Mutating a minibinder against a bacterial iron-containing redox enzyme family protein

The target was a bacterial protein of the iron-containing redox enzyme family, or possibly one domain of it. The site was a surface of helices and loops that mixed charged side chains with glycines and methionines.

Target sequence: MDAASWRKNIGEMVRQYARSPQLQHYFSVRMTRERAQLMLKQLALYVRHRRDCWANVSSNCPEMAVKHKILEHEMGEVIKDKYSEHGHLDLIVRQGRAVGLSPEDILNAEPIPTTRATLYAWAWLTRSKSWIEGIAALTVTEWGNDDRLLGDLGGGHSTRMARRWMDDMGLKMKDMPNFEAHSEADEEHSDMFLPFLSRFATGEKEKLAFQAVQESLDLFAIYREGVAVAMEKLPA

Starting minibinder, 83 residues: MDPNFIIVVSKLKTSKGRVKSLNSKYPKALNLSDAEIVARVIKEMKKYGHFDNEDDGPVLLIVIYVLDANGEFLNDINHPYKP

Computed backbone of the complex, before any changes:
């Protein structure tokens, strides 16, 4: 199918995921300093691990144009882009200071069981499935930050959670550089990888790509619910 | 719980290419003009500190997408910003 059809279909899947009981639970948790610390530690583990996932897909993919696009994406995530001079992990470190985390606290974070399980599953999806399934599984999670797609739910994840931190903890937007960077929606931006889904996820691969999208969204629901439950065990 | 609201998706854009986001709900009964929507957005963005980072450079533009309560597009507003 064409890129516009891929965007429409994946967008509906993301909207259904965003309405799930797991995401409703995640956004219902009153934020405190200690809960924010837990959330950022798990997010740092996810961000660091996602680098390995993209490397897996690049290793599996024979298409140089796809490898170039992955490298372009990873340049922004690891080295710098218009939002970060030192990569996106540094944005998490800087945001952690607003809630009392040292860089070492973030870098030495341990995964809770659901984080660990979902990171293993994303590693499996990107290493052991086809590269086109890996592309589908990785790109969909960035759509969870689309403020227009998810406007009726309060916006994308970063916009929505930033509001929780501001309202519950009295922080300001400048205290949350990671949420700021990820709240962006490009005015003209289509997903960097939609053209490759349109070109390469044809025939039976189309069904496999949609299955990979759904599996990745299910993993994100498990990840978010696990963080919500763990945060609720900490003082309100 | 008012199903008669509009959703206002706002993006503040700076000279250094930074984008800062806000999502708001306003009662439909207020019958806000475009100018009234812009004024409310600016007030809320100032409350939350969207203008507070000097490293961003001057604010150039505020882009606003107005949606109905179901998330369907109604209109947009492109407001050149002058302090």
């Amino acid at each position: 199918m064409d890129a516009a059809s891929w965007r429409k279909n994946i967008g509906e899947m993301v909207r259904q995921y965003a309405r799930s009981p797991q995401l409703q639970h995640y956004f219902s948790v009153r934020m405190t300093r200690e809960r924010a610390q837990l959330m950022l530690k798990q997010l740092a583990l996810y961000v660091r691990h996602r680098r390995d996932c993209w490397a897996n897909v690049s290793s599996n993919c024979p298409e140089m144009a796809v490898k170039h696009k992955i490298l372009e994406h990873e340049m922004g995530e690891v080295i710098k882009d218009k939002y970060s001079e030192h990569g996106h992990l540094d944005l998490i470190v800087r945001q952690g200071r607003a809630v009392g985390l040292s860089p070492e606290d973030i870098l030495n974070a341990e995964p809770i069981p659901t984080t660990r399980a979902t990171l293993y599953a994303w590693a499996w999806l990107t290493r052991s499935k086809s590269w086109i399934e890996g592309i589908a599984a990785l790109t969909v999670t960035e759509w969870g930050n689309d403020d227009r797609l998810l406007g009726d739910l309060g916006g994308g994840h970063s916009t929505r959670m930033a509001r929780r931190w501001m309202d519950d903890m009295g922080l300001k937007m400048k205290d949350m550089p990671n949420f700021e960077a990820h709240s962006e929606a490009d005015e003209e931006h289509s997903d960097m990888f939609l053209p490759f889904l349109s070109r390469f996820a044809t025939g039976e691969k189309e069904k496999l790509a949609f299955q990979a999208v759904q599996e990745s969204l299910d993993l994100f629901a498990i990840y978010r619910e696990g963080v919500a439950v763990a945060m609720e065990k900490l003082p309100a | 719980m008012d199903p008669n609201f509009i959703i206002v998706v706002s993006k503040l854009k700076t000279s250094k290419g930074r984008v800062k986001s806000l999502n708001s709900k306003y009662p439909k009964a207020l019958n806000l003009s475009d100018a009234e929507i812009v004024a409310r957005v600016i007030k809320e963005m100032k409350k939350y500190g969207h203008f507070d980072n000097e490293d961003d450079g001057p604010v150039l533009l505020i882009v606003i997408y107005v949606l109905d309560a179901n998330g369907e597009f109604l209109n947009d507003i492109n407001h050149p910003y002058k302090p």

The binder's first three strands faced target residues including D147, R148, D152 and E180, while its first helix met target R163, M166 and D167. Every statement about binding here rests on a prediction, and the structures too were computed rather than measured. All mutations were in the binder, each trial being made on the running best.

1. When S21V was modeled, the complex was strongly destabilized. Binder S21, on strand 2, had hydrogen-bonded to target D147 and the backbone of S183, whereas the variant could not be placed reliably. Valine has no hydroxyl, and this polar spot probably disfavored a purely hydrocarbon side chain.

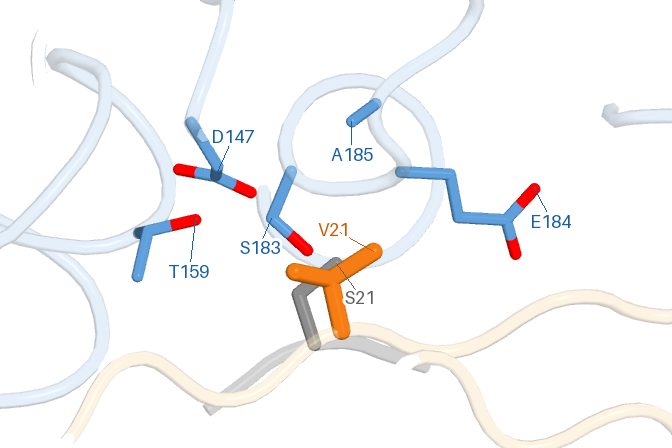
S21V beside target D147, T159 and S183, with the old side chain gray, the new one orange and target residues blue. Here and below, any dashes link polar atoms that lie close in one sampled model; only those that persist from model to model count as bonds in the text.

2. With F73E, the predicted interaction benefited greatly, and this variant became the running best. The loop phenylalanine had no stable partner on the target, while the glutamate formed a salt bridge with target R148. The bridge need not have been the cause, since simply replacing an unpartnered hydrophobic ring with a polar group may have suited the loop.

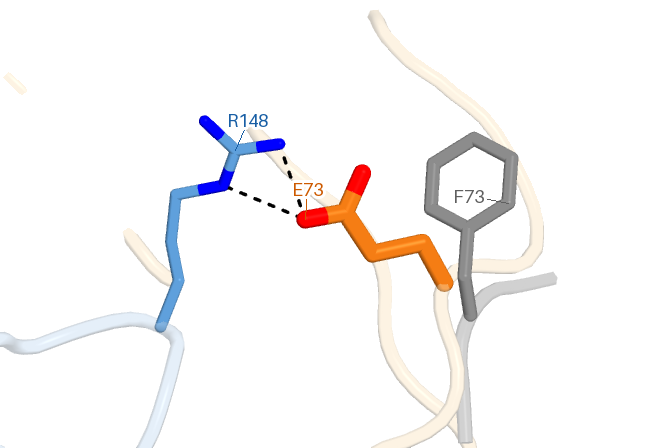
F73E beside target R148.

3. The G17L, L22I, Y48L variant was predicted to perform far worse than the running best, and it had no dependable binding mode. Binder G17 had made no lasting contact, and L22 only grazed target T159 and R163. Binder Y48, on helix 1, had hydrogen-bonded to target R163, D167 and the M173 backbone while resting against M166. Leucine cannot reproduce the side-chain hydrogen bonds, which made Y48L a plausible cause, though it was not isolated.

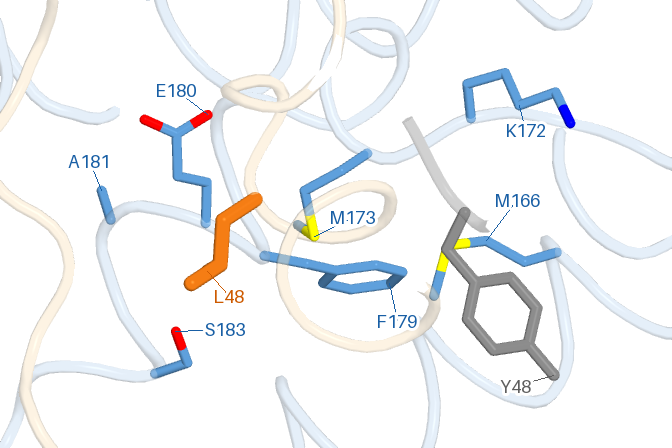
Y48L superimposed on the earlier design's pose, near target M166, K172 and M173.

4. Together, K20Y, S21L and N70R sharply reduced predicted affinity and left the binder's placement uncertain. Binder K20 had formed a salt bridge with target E180, S21 had hydrogen-bonded to target S183, and loop residue N70 had brushed target R15 and D152. A hydrophobic residue at position 21 recalled S21V, but any of the three could have contributed.

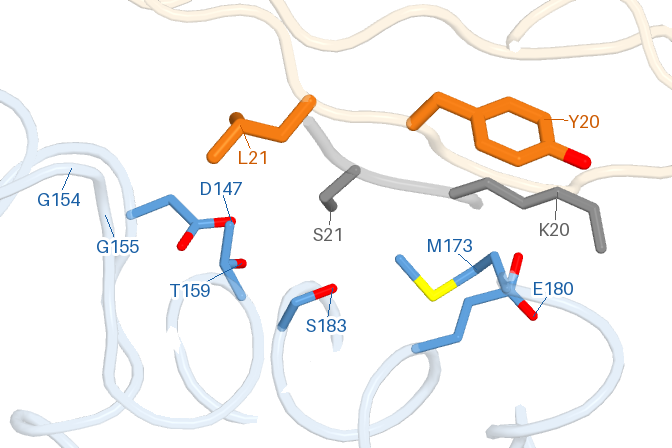
S21L and K20Y with target D147, T159, M173, E180 and S183.

5. When K20H was modeled, the complex was destabilized. On strand 2, histidine lay against target M173 and E180 as lysine had, but the salt bridge to E180 became a hydrogen bond. New contacts from binder R18 and V19 to target Y83 did not compensate. Lysine's reach, flexibility or charge may have suited this spot better than a mostly neutral ring.

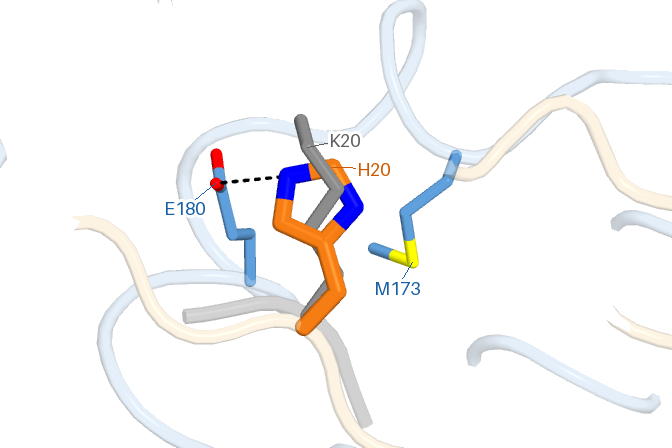
K20H with target M173 and E180.

6. The predicted interaction was essentially unaffected by E73K, and glutamate was retained. Lysine lost the salt bridge to target R148 and found no regular partner, while binder V9 gained a contact with that arginine. Tolerance of a charge reversal suggested that the gain from F73E owed more to removing phenylalanine than to forming an ion pair.

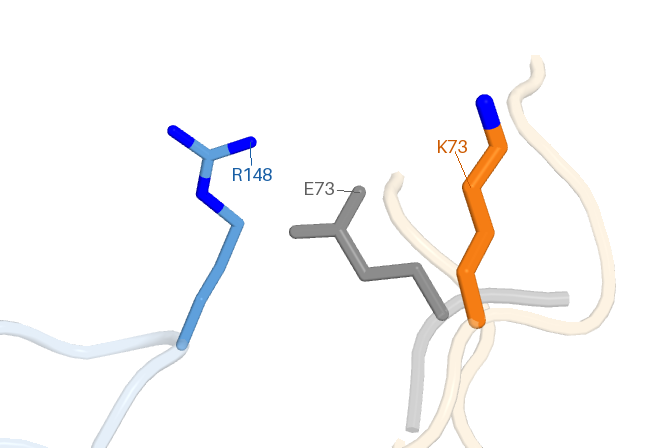
E73K beside target R148.

7. Against the target, Y65E was predicted to perform far worse than the running best. The tyrosine on strand 3 had rested against target R148, and without it no convincing complex emerged. Glutamate could in principle pair with arginine, but the broad aromatic face probably mattered more, and glutamate is also a poorer strand former.

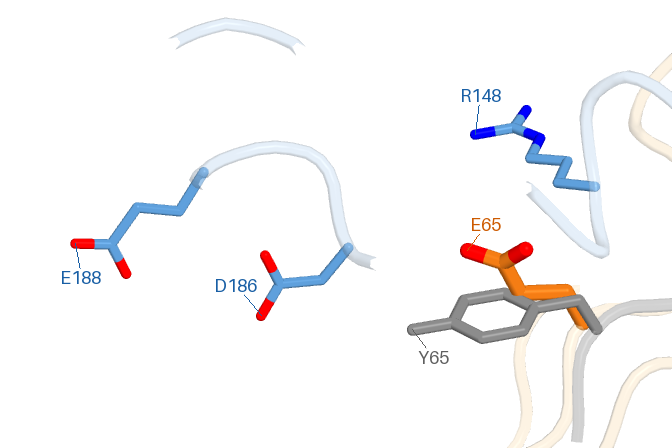
Y65E with target R148, D186 and E188.

8. The L22K substitution greatly reduced predicted affinity, leaving no well-defined pose. Binder L22, on strand 2, had only skimmed target T159 and R163, so lost contacts did not explain the result. A positive charge near target R163, or disturbed packing within the binder, might have been responsible.

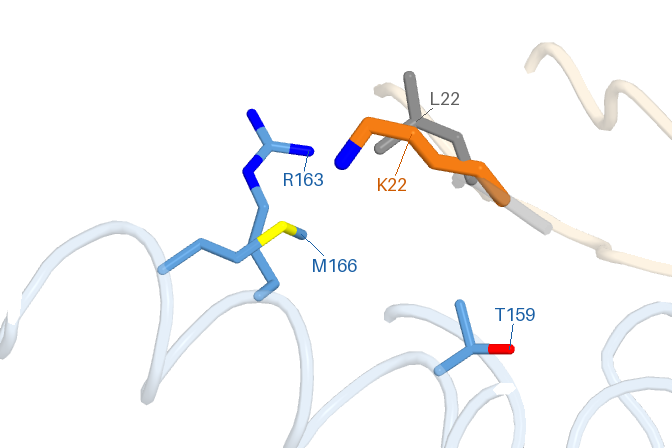
L22K superimposed on the earlier design's pose, with target T159, R163 and M166.

9. When V9A, Y65E and E73F were modeled together, the complex was severely destabilized and its geometry became unreliable. Binder V9, on strand 1, had lain against target D147, while binder Y65 and E73 both engaged target R148. Y65E had already been costly alone and E73F undid an earlier gain, so the effect of V9A could not be read.

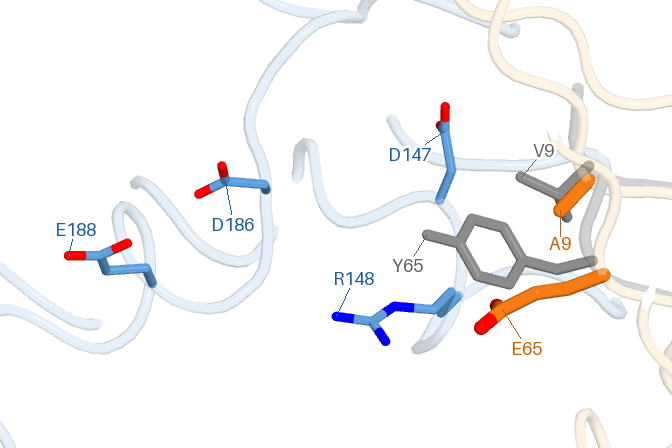
Y65E and V9A with target D147, R148, D186 and E188.

10. The predicted interaction benefited from L67F, which was carried forward. Leucine on strand 3 had scarcely reached target R148 and G151, whereas phenylalanine packed against both and against D152. The larger ring probably filled space over the glycine, where the helix has no side chain. Binder M1 and V9 gained contacts as well, while a few others were lost, including the salt bridge from binder K20 to target E180.

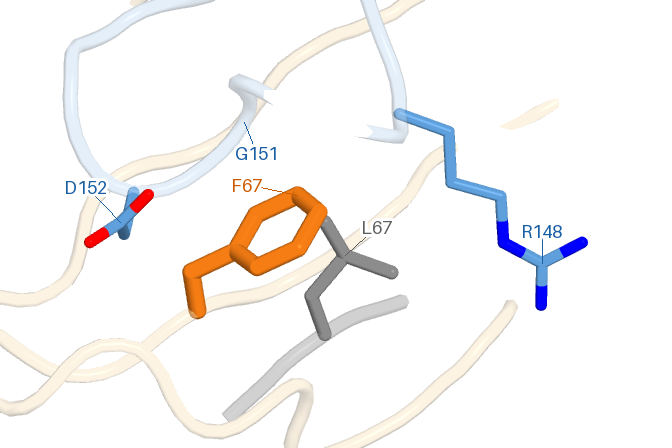
L67F with target R148, G151 and D152.

11. The M1S, I7Y, D76K variant was predicted to perform better than the running best, and replaced it. The N-terminal methionine had leaned on target D152 and L153; serine stayed against D152 and hydrogen-bonded to its side chain and backbone. On strand 1, binder Y7 touched target D152 as isoleucine had. On strand 4, D76K gave up a salt bridge to target R148. Elsewhere, binder N70 gained a backbone hydrogen bond to target R15, and binder V9 and F67 lost some packing. The new hydrogen bonds may have helped, but no single mutation could be credited.

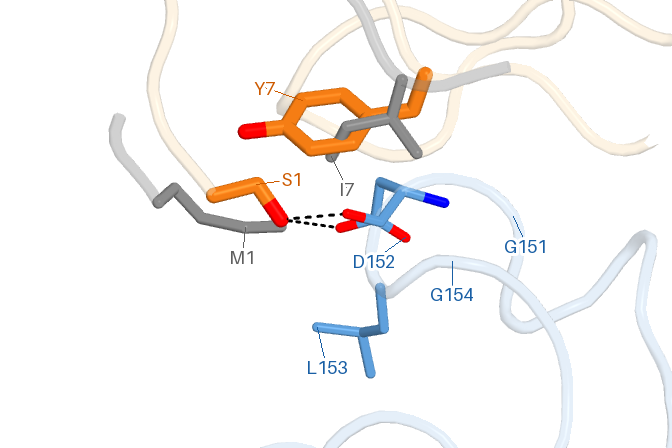
M1S and I7Y with target G151, D152, L153 and G154.

12. K11Y was about neutral for predicted affinity and was not kept. Lysine on strand 1 had made a salt bridge with target D147 and a hydrogen bond to the S183 backbone. Tyrosine instead hydrogen-bonded to target D147 and extended its packing to E184 and A185, apparently an even exchange.

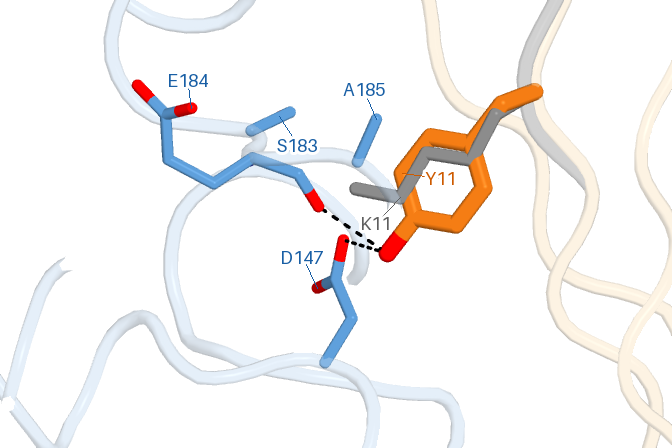
K11Y with target D147, S183, E184 and A185.

13. When E44M, F67P and E73D were modeled, the complex was strongly destabilized, with no credible docking. Binder E44, on helix 1, had paired with target R163, E73 had paired with target R148, and F67 had covered target R148 and G151. Proline lacks the amide hydrogen used in strand pairing, and methionine cannot form a salt bridge. Either could have mattered, as could the shorter reach of aspartate.

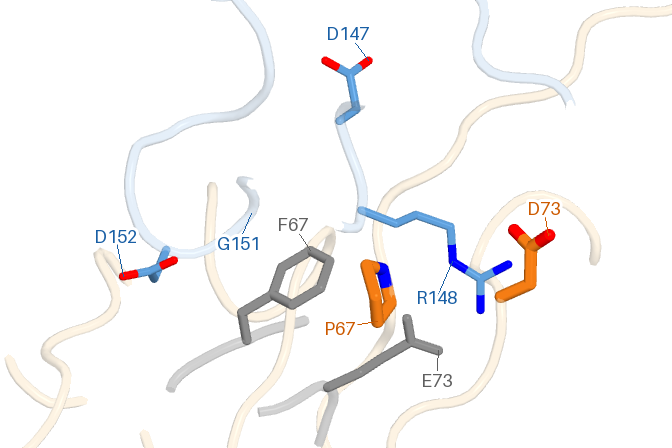
F67P and E73D superimposed on the earlier design's pose, with target D147, R148, G151 and D152.

14. The predicted interaction was largely unaffected by S21T, and serine stayed. Threonine kept the contact with target T159 but lost the hydrogen bond to S183. Since threonine resembles valine in shape, the contrast with S21V suggested that polarity mattered here more than that particular bond.

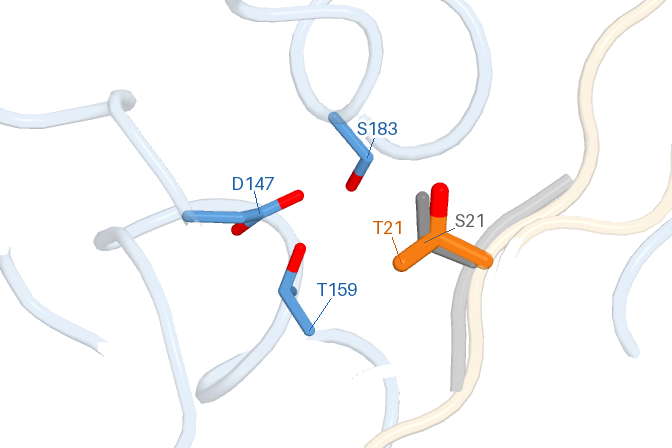
S21T with target D147, T159 and S183.

15. The K11L, K20F, L22K variant performed far worse than the running best in the prediction, and could not be positioned with confidence. Leucine could not supply binder K11's polar bonds to target D147 and S183, and phenylalanine replaced a lysine lying along target M173 and E180. L22K, at a position only lightly touching the target, had been damaging alone and may have sufficed.

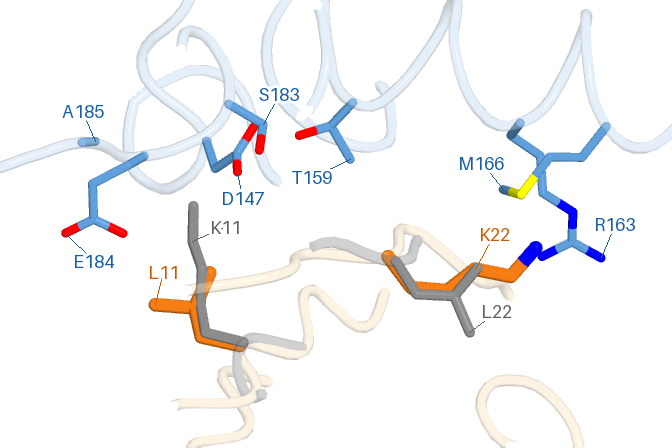
K11L and L22K superimposed on the earlier design's pose, with target D147, T159, R163 and S183.

16. Together, K25E, H50F and N70K were roughly neutral for predicted affinity and were not retained. Binder position 25, on strand 2, had no persistent contact either way. In the loops, binder F50 lay on target M166 and M173 as histidine had, and binder K70 kept the bond to target R15, which used the binder's backbone. Binder Y48 lost its hydrogen bond to target R163 without evident net cost.

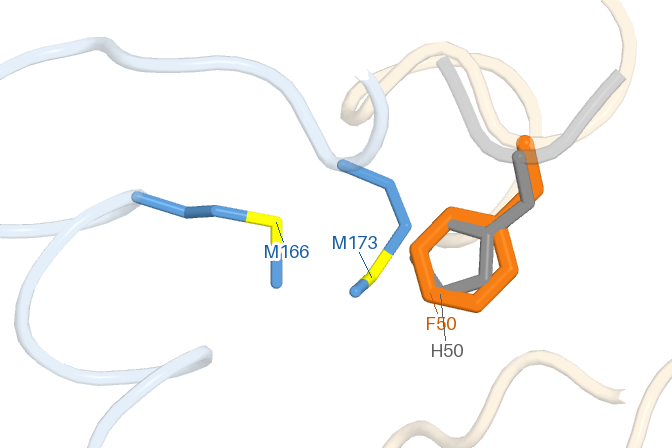
H50F with target M166 and M173.

17. When N23S was modeled, the stability of the complex was about unchanged, and asparagine stayed. On strand 2, serine preserved the hydrogen bonds to the target's G154 backbone and R163, but packed only against T159, where asparagine had touched all three. Binder S1 also lost some contact with target D152, while binder V9 gained contact with target G154. The preserved hydrogen bonds may explain the tolerance.

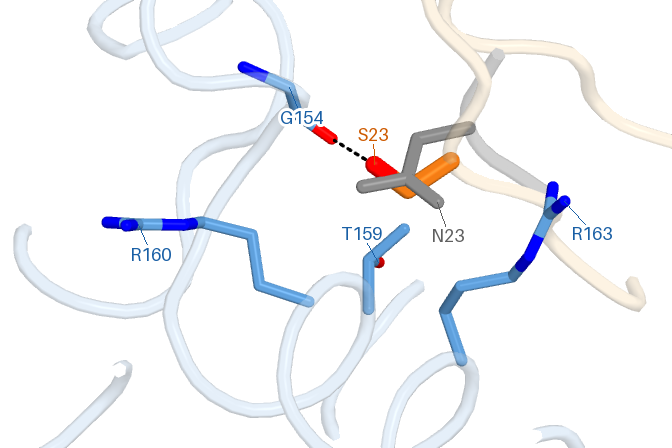
N23S with target G154, T159, R160 and R163.

The best design overall came from trial 11 and carried M1S, I7Y, L67F, F73E and D76K. It was predicted to bind far better than the start, with a confidently modeled interface.

Final sequence: SDPNFIYVVSKLKTSKGRVKSLNSKYPKALNLSDAEIVARVIKEMKKYGHFDNEDDGPVLLIVIYVFDANGEELNKINHPYKP

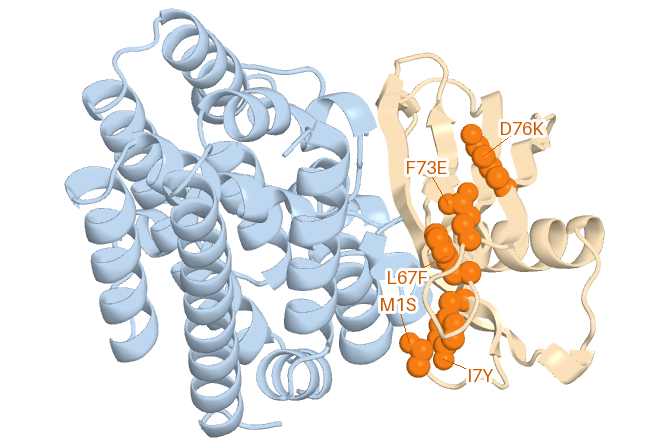
The final complex, with the target pale blue, the binder pale orange and side chains that differ from the start as orange spheres.

Against this target, the predictions favored aromatic residues at binder positions 65 and 67, over target R148 and G151, and a small hydroxyl-bearing residue at 21, near target T159 and S183. They preferred lysine to histidine at 20, and either glutamate or lysine at 73, where phenylalanine had fared poorly. Binder S1 and Y7 beside target D152 were favored as a set with binder K76. Position 11 accepted lysine or tyrosine facing target D147, and 23 accepted asparagine or serine. Binder E44 and Y48 held the patch around target R163 and seemed worth preserving, although each was changed only alongside other mutations. The predictions argued most clearly against valine at 21, lysine at 22 and glutamate at 65, and less directly against proline within strand 3.